An arginine on a target helix, flanked by methionines and histidines, marks the site considered here, with acidic side chains and a stretch of strand nearby. The target is a bacterial YCII-related domain-containing protein, and the binder is an 89-residue minibinder. All structures and effects below are predictions from a structural model, plausible but untested by experiment.

Target sequence: MQFVVIAYDGDDDNALERRMSVHDSHVNLAKEMLDSKRWLYAAGILDDNEKMIGSMVVCEFESRAQLEEEWFKKEPYILEDVWKKIKIHRAHVPSFLLTK

Starting binder: GGKIIRRLSEAEIQRIIEEIQREAVAEFKRRGGKPDDATLLLKLAIKYLLKQVAKIDPANQKRVRKRFNDQVVQFLKDYFGPDAKVDNV

This is the structural model for those sequences.
């Protein structure tokens, strides 16, 4: 099952500090997820001034339950309240956009 | 000395931001920071922000944090060039 996860940071003045305080832990998890092909693509979400305001991840798990157990329960940006709002949508990535 | 407990002027806040930026760049260079490592420079800028806000009262801390956040993207672009990005998702 494929999903699009859209996550937004807080709009407070401490938001960037929180994000950067666990940045290395998040990047290490992201590399692990990319290597295991659980994350298919990701991008930082920017506003029009190029300020980071969130994250987007296209991912693949056996179920929504596996996504929560194997990713969200371990995600530093969730555990340390970097992401204040998270939306999860079921998705389909066309096969011609996937690289081997 | 002690904490700053009066309302800082906008010019005083801007001087604090510029000091944070100078100290971050100085440490970035001492660590042999790479020409494309905006992530490291940002982490160092946040380190020096935290040192500065520890010296001042909460109302002025909020104003310094806001000014820092409003300027941080341009600070990175001024140092690395207009295409500077933090590799973050």
């Amino acid at each position: 099952m494929q999903f699009v996860v859209i996550a937004y940071d807080g709009d407070d003045d401490n938001a960037l500090e929180r994000r950067m305080s666990v940045h290395d832990s998040h990047v290490n998890l992201a590399k692990e997820m990319l290597d295991s092909k659980r994350w298919l693509y990701a991008a930082g979400i920017l506003d029009d001034n190029e300020k980071m305001i969130g994250s987007m991840v296209v991912c693949e798990f056996e179920s929504r339950a596996q996504l929560e157990e194997e990713w969200f329960k371990k995600e530093p940006y969730i555990l340390e309240d970097v992401w204040k709002k998270i939306k999860i949508h079921r998705a389909h990535v066309p096969s011609f956009l996937l690289t081997k | 000395g002690g904490k700053i407990i009066r309302r800082l002027s906008e010019a005083e806040i801007q001087r604090i931001i510029e000091e944070i930026q100078r100290e971050a760049v100085a440490e970035f260079k001492r660590r042999g920071g790479k020409p494309d490592d905006a992530t490291l420079l940002l982490k160092l800028a946040i380190k020096y922000l935290l040192k500065q806000v520890a010296k001042i009262d909460p109302a002025n801390q909020k104003r310094v944090r806001k000014r820092f956040n409003d300027q941080v993207v341009q600070f990175l672009k001024d140092y690395f060039g207009p295409d500077a990005k933090v590799d973050n998702v």

Each variant is made from and compared with the working design, the best so far, which is initially the starting binder. Residues belong to the binder unless marked as the target's.

Swap in L42F, R65L and N88Y, and predicted binding is far weaker. F42 keeps the leucine's contacts, but L65 gives up a salt bridge to target E17 and a hydrogen bond to target N14. Y88 loses the hydrogen bonds to target R19 and Y77, and the D87 backbone releases target H23. These polar losses probably matter, though no single mutation can be blamed.

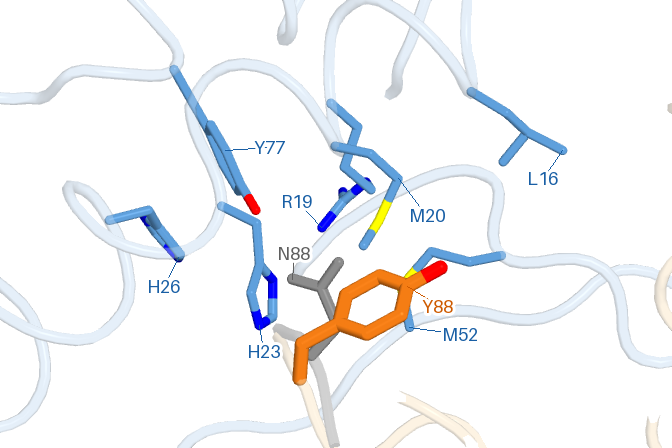
N88Y beside target R19, H23 and Y77, with the old side chain in gray, the new one in orange and target residues in blue. Here and below, any dashes link polar atoms that lie close in one sampled model; the discussion ignores those that don't recur across predictions.

Computationally, the binder carrying L42Q binds less well than the working design. In helix 2, L42 lies against target L16 and M20, whereas glutamine retains only the first contact. A polar amide seems poorly suited to this hydrophobic patch.

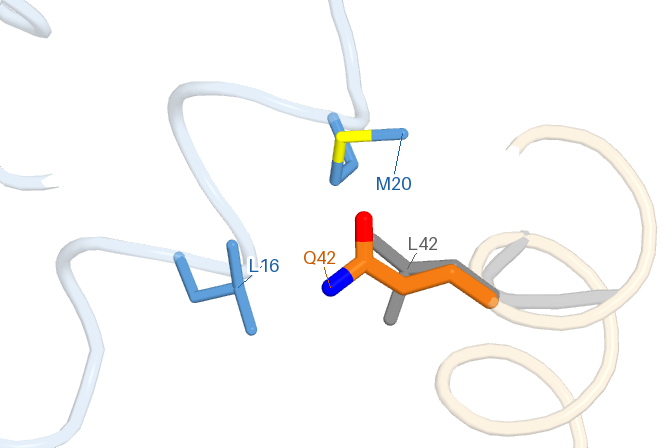
L42Q with target L16 and M20.

For the set L50Y, K66H and K85P, the predicted standing is below the working design. Y50 adds a hydrogen bond to target E17, and H66 one to target D13, while P85 loses the salt bridge to target E50. That loss, or proline's constraint on the terminal loop, may outweigh the gains.

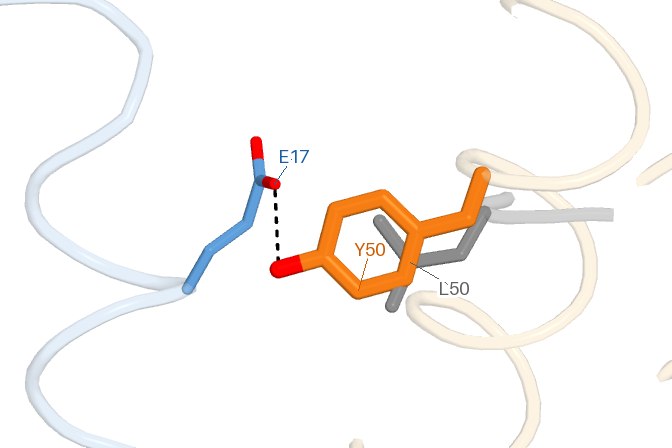
L50Y next to target E17.

Introduce V72S and the binder is expected to be much weaker. V72, in helix 3, only grazes target L16, yet the variant cannot be placed reliably on the target. The contacts do not explain this; valine may support the binder's own fold.

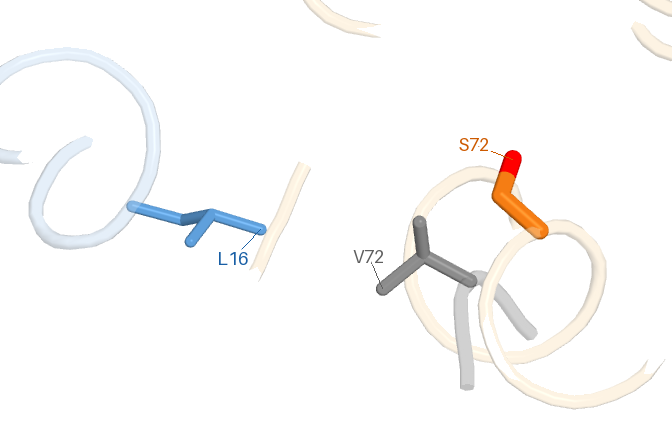
V72S near target L16, with the variant laid onto the earlier design's pose.

In the model, the variant carrying L50H, R65V and N88I binds less favorably than the working design. H50 gains a hydrogen bond to target E17, but V65 drops the salt bridge to it. I88 rests against target R19, H23 and M52 without the asparagine's hydrogen bonds. Nonpolar contact appears a poor substitute, although the mutations are not separated.

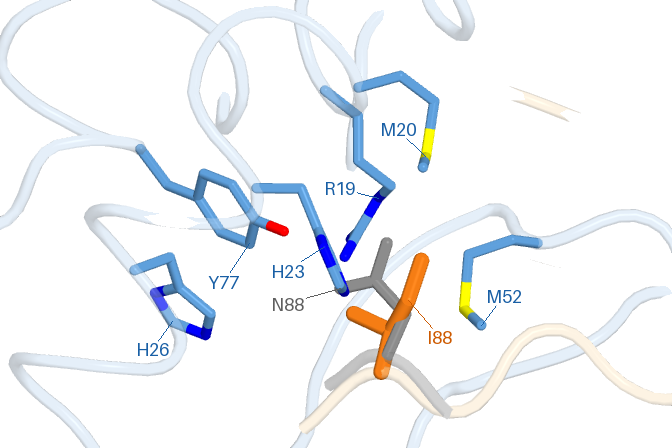
N88I among target R19, H23, M52 and Y77.

L42W alone is predicted to underperform the working design by a wide margin. Tryptophan still meets target L16 and M20, but the V89 backbone loses its hydrogen bonds to target R19 and H26, and K85 its salt bridge to target E50. The bulky ring may shift the binder enough to unseat its tail.

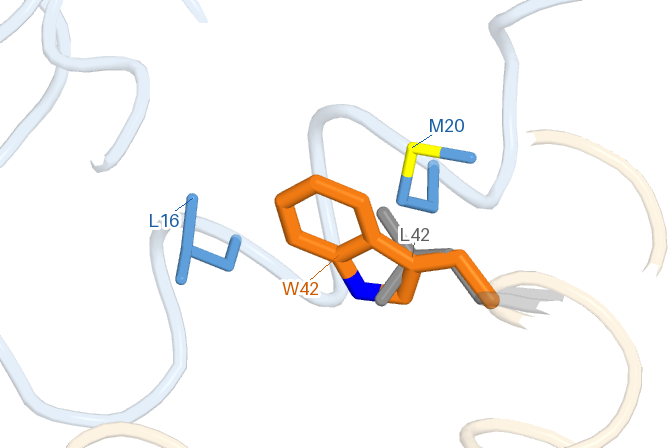
L42W against target L16 and M20.

Swap in K66R and predicted binding stays about the same. The lysine in helix 3 hardly reaches target D13, while arginine forms a salt bridge with it. Contacts from L50 to target E17 and from D87 to target H23 disappear, possibly offsetting the gain. The mutation is not kept.

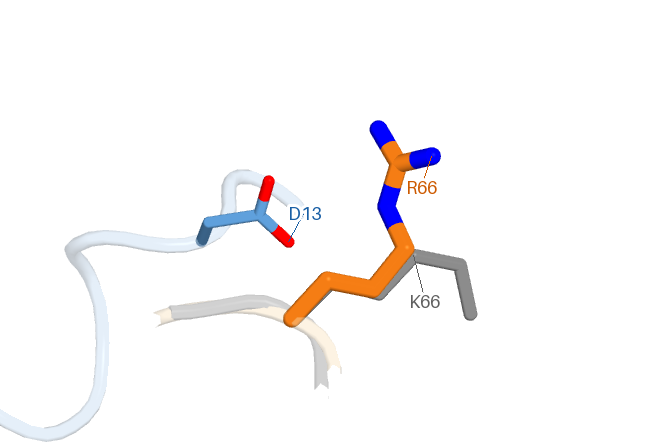
K66R beside target D13.

Computationally, the N88K variant binds far less well than the working design. Lysine keeps contact with target M52 but loses the hydrogen bonds to target R19 and Y77. The V89 backbone also lets go of target R19 and S55, and K85 of target E50. A long, positive side chain near the target's arginine plausibly disrupts the whole tail.

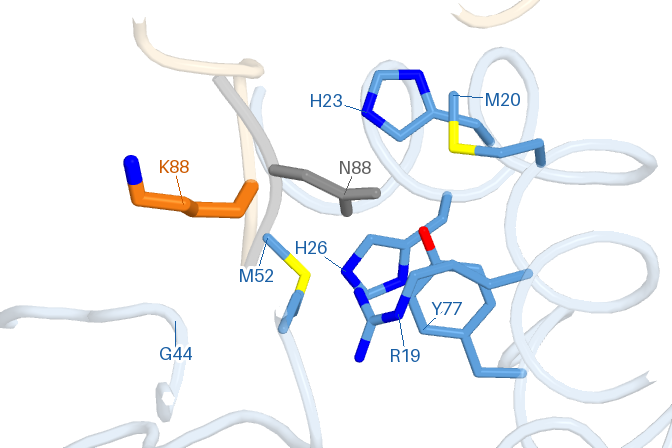
N88K with target R19, H23, M52 and Y77.

For K66H alone, the predicted standing is level with the working design, which stays unchanged. Histidine turns a marginal contact with target D13 into packing and a hydrogen bond, while L50 leaves target E17. This suggests that the earlier set containing K66H suffered from its other mutations or from their combination.

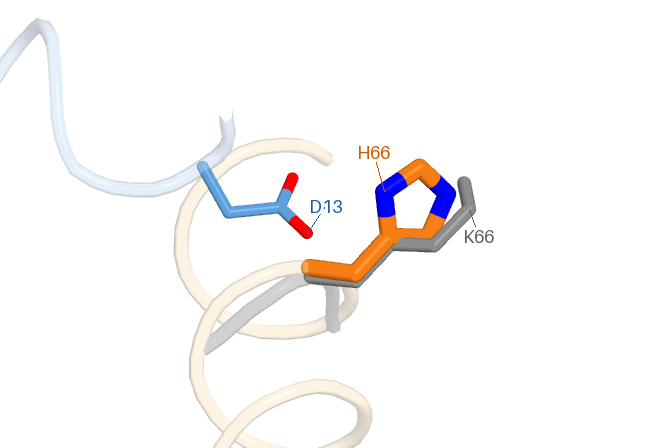
K66H next to target D13.

Introduce K43V and the modelled binder ends up much weaker. K43, in helix 2, lies along target M20 and H23 and forms a salt bridge with target D24. Valine merely brushes the methionine, apparently lacking both the reach and the charge this position needs.

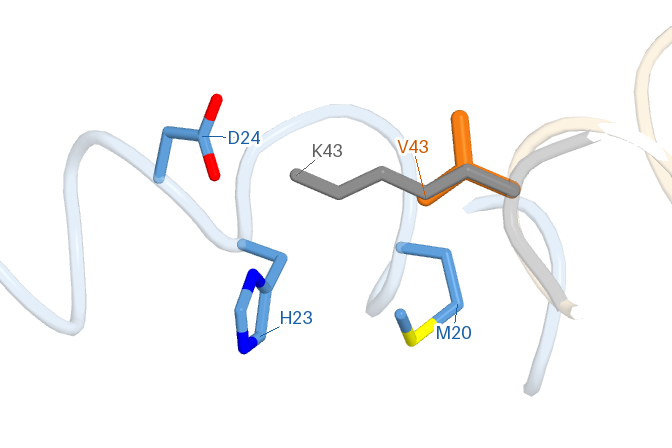
K43V facing target M20, H23 and D24.

In the model, the binder carrying L42M, N69Q and V73Y compares unfavorably with the working design. M42 preserves the leucine's contacts, and Q69 keeps the hydrogen bond to the target D13 backbone while adding packing. Y73 exchanges target E50 for target L16. Elsewhere, V86 reaches target M20 and L50 leaves target E17. These contacts offer no clear explanation for the decline.

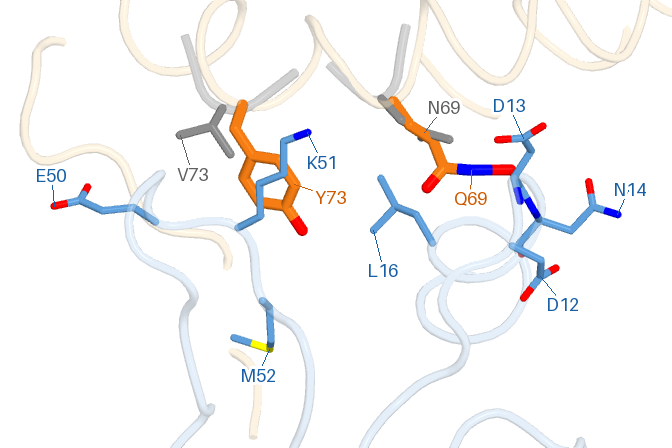
N69Q and V73Y with target D13, L16, E50 and K51.

L50Q is predicted to outperform the working design. In helix 2, a leucine lying against the charged target E17 gives way to an amide that hydrogen-bonds to it. L49 also settles against that glutamate, although R65 loses its hydrogen bond to target N14. A flexible polar partner seems to suit the carboxylate; tyrosine and histidine also bond to it, but their effects are confounded by accompanying mutations. L50Q is carried forward.

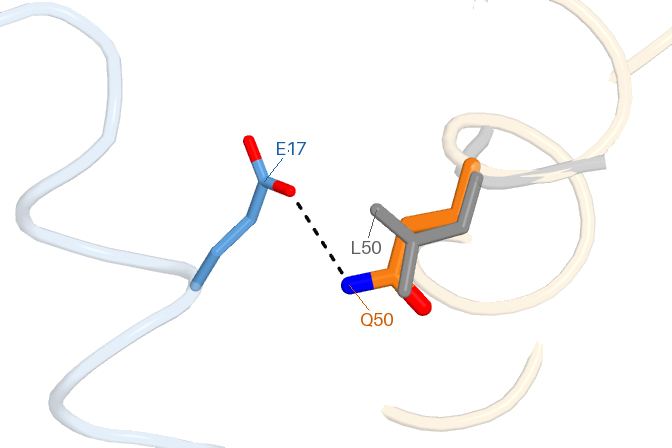
L50Q beside target E17.

Swap in L42W, K43N and V89H, and expected binding is far weaker than for the new working design. No reliable bound arrangement emerges, so new contacts cannot be assigned. The set repeats the unfavorable tryptophan, removes the lysine that pairs with target D24, and enlarges the terminal residue beside target A42 and A43. Any of these could contribute.

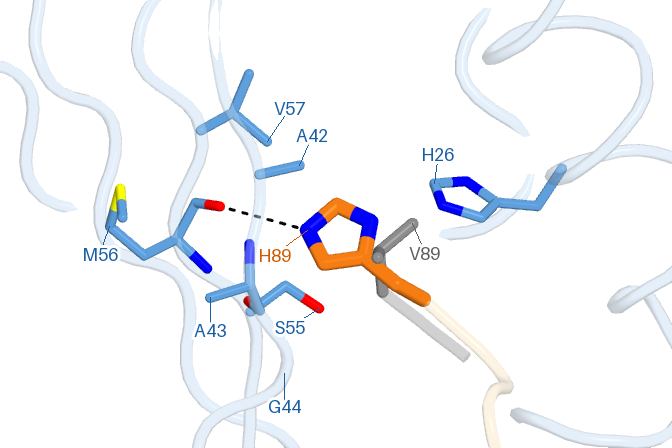
V89H near target H26, A42, A43 and S55.

Computationally, the variant with Q50E, K62L and R65Q binds much less favorably than the working design. E50 replaces a hydrogen bond to target E17 with a nearby like charge, and Q65 trades the salt bridge to that residue for a hydrogen bond to target N14. Position 62 remains peripheral, and N88 loses packing against target R19. Uncompensated repulsion at the target's glutamate is a likely cause.

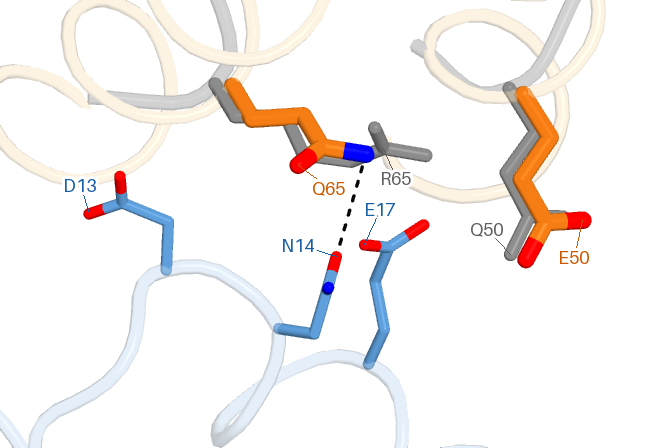
R65Q and Q50E with target D13, N14 and E17.

For K66R, now alongside Q50, the predicted standing again roughly matches the working design. This time arginine, like lysine, only skims target D13, and the mutation is not retained.

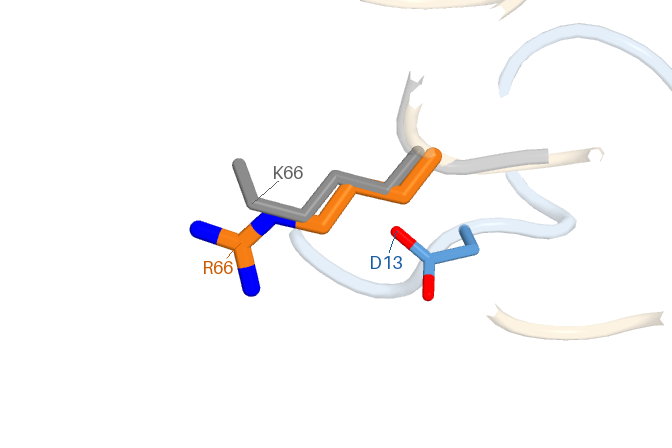
K66R near target D13.

Introduce K66R, K85R and N88D together, and the binder is predicted to be stronger. R66 forms a salt bridge with target D13. R85 just reaches target L46, whereas K85 has no steady contact by this stage. D88 keeps the asparagine's packing and its hydrogen bond to target Y77, and now forms a salt bridge with target R19. Adding complementary charge without changing shape is an attractive explanation, but no variant isolates it. All three mutations enter the working design.

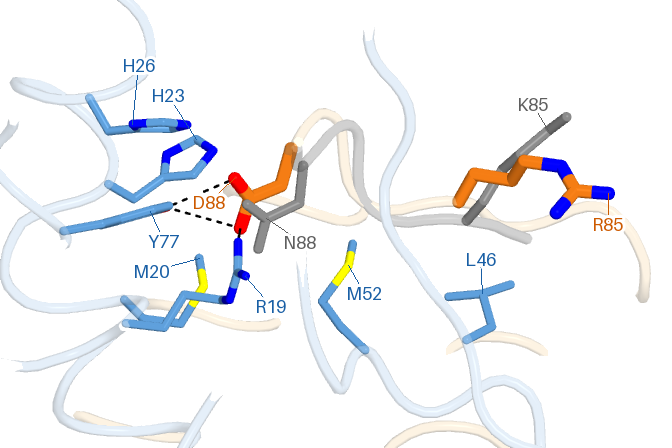
N88D and K85R with target R19, H23, L46, M52 and Y77.

In the model, the binder carrying V72N, V73E and D88L binds less well than this working design. N72 stays marginal, while E73 loses contact with the similarly charged target E50. L88 packs against target M20, H23 and M52 but forfeits the polar links to target R19 and Y77. K43 and D87 also lose hydrogen bonds to target H23, so the cost may be spread across several positions.

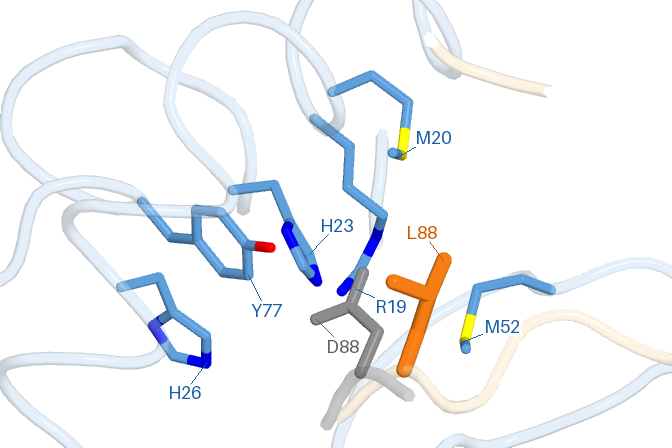
D88L among target R19, M20, H23, M52 and Y77.

The set V73I, K77M and D88E is predicted to underperform the working design. I73 loses target K51, and M77 reduces the salt bridge with target E50 to simple packing. E88 reproduces the aspartate's contacts, but the D87 backbone no longer bonds to target H23. The longer acid may displace the loop, or the losses on helix 3 may be responsible.

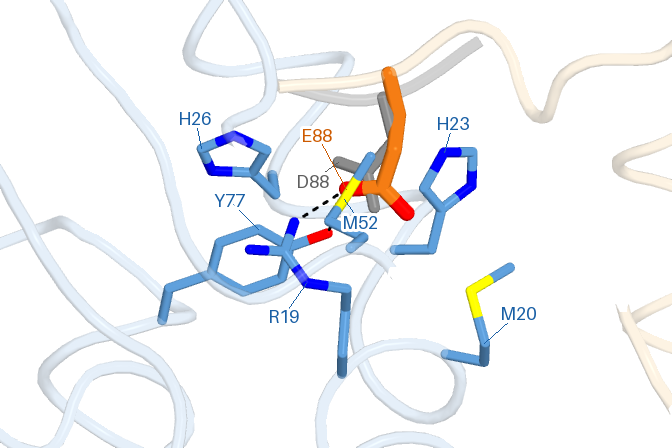
D88E with target R19, H23, M52 and Y77.

Swap in V89T and the binder is expected to bind much like the working design. Threonine keeps contact with target A42, the backbone hydrogen bond to target S55 and a hydrogen bond to target H26, but loses the links to target R19 and A43. Its valine-like shape may explain the tolerance. V89 is retained.

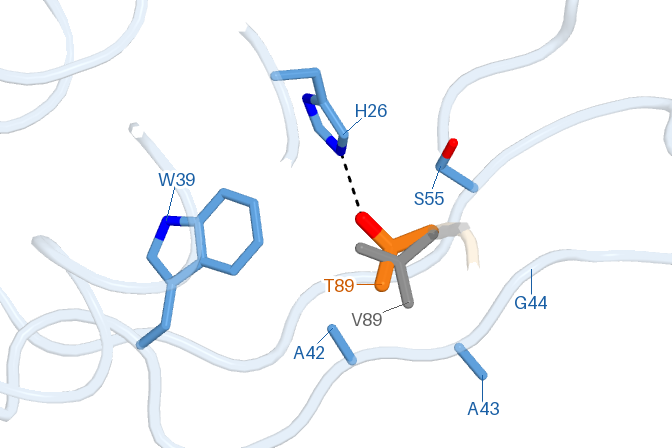
V89T beside target H26, A42, A43 and S55.

The best design overall carries L50Q, K66R, K85R and N88D. It is predicted to bind far better than the starting binder, and its interface is modelled with confidence.

Final binder: GGKIIRRLSEAEIQRIIEEIQREAVAEFKRRGGKPDDATLLLKLAIKYLQKQVAKIDPANQKRVRRRFNDQVVQFLKDYFGPDARVDDV

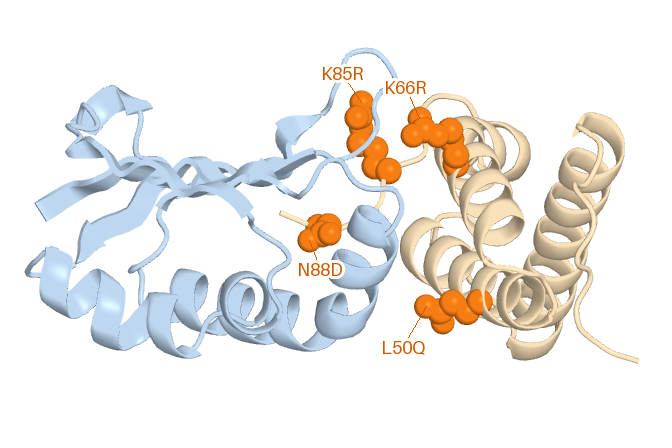
The final complex, with the target in pale blue, the binder in pale orange and side chains that differ from the start as orange spheres.

The predictions favor a binder that engages this target through helices 2 and 3 and a closely fitted tail. On helix 2, they favor leucine at 42 against target L16 and M20, supported by I46, and a long, positive side chain at 43 to reach target D24. Target E17 is best served by a neutral hydrogen-bond donor, glutamine, at 50, together with arginine at 65. Further along helix 3, N69 bonds to the target D13 backbone, V73 lies against target E50 and K51, and K77 pairs with target E50, although these positions are varied only in combination. Position 66 accepts lysine, arginine or histidine with little difference.

In the tail, the favored arrangement is a short acid at 88, facing target R19 and Y77, followed by a small branched residue at 89 that leaves the backbone free to bond with the target. The predictions argue against bulky aromatic or polar residues at 42, a shortened side chain at 43, serine at 72 and positive charge at 88. On the less direct evidence of combined mutations, they also disfavor an acid at 50, loss of the charge at 65 and hydrophobic residues at 88.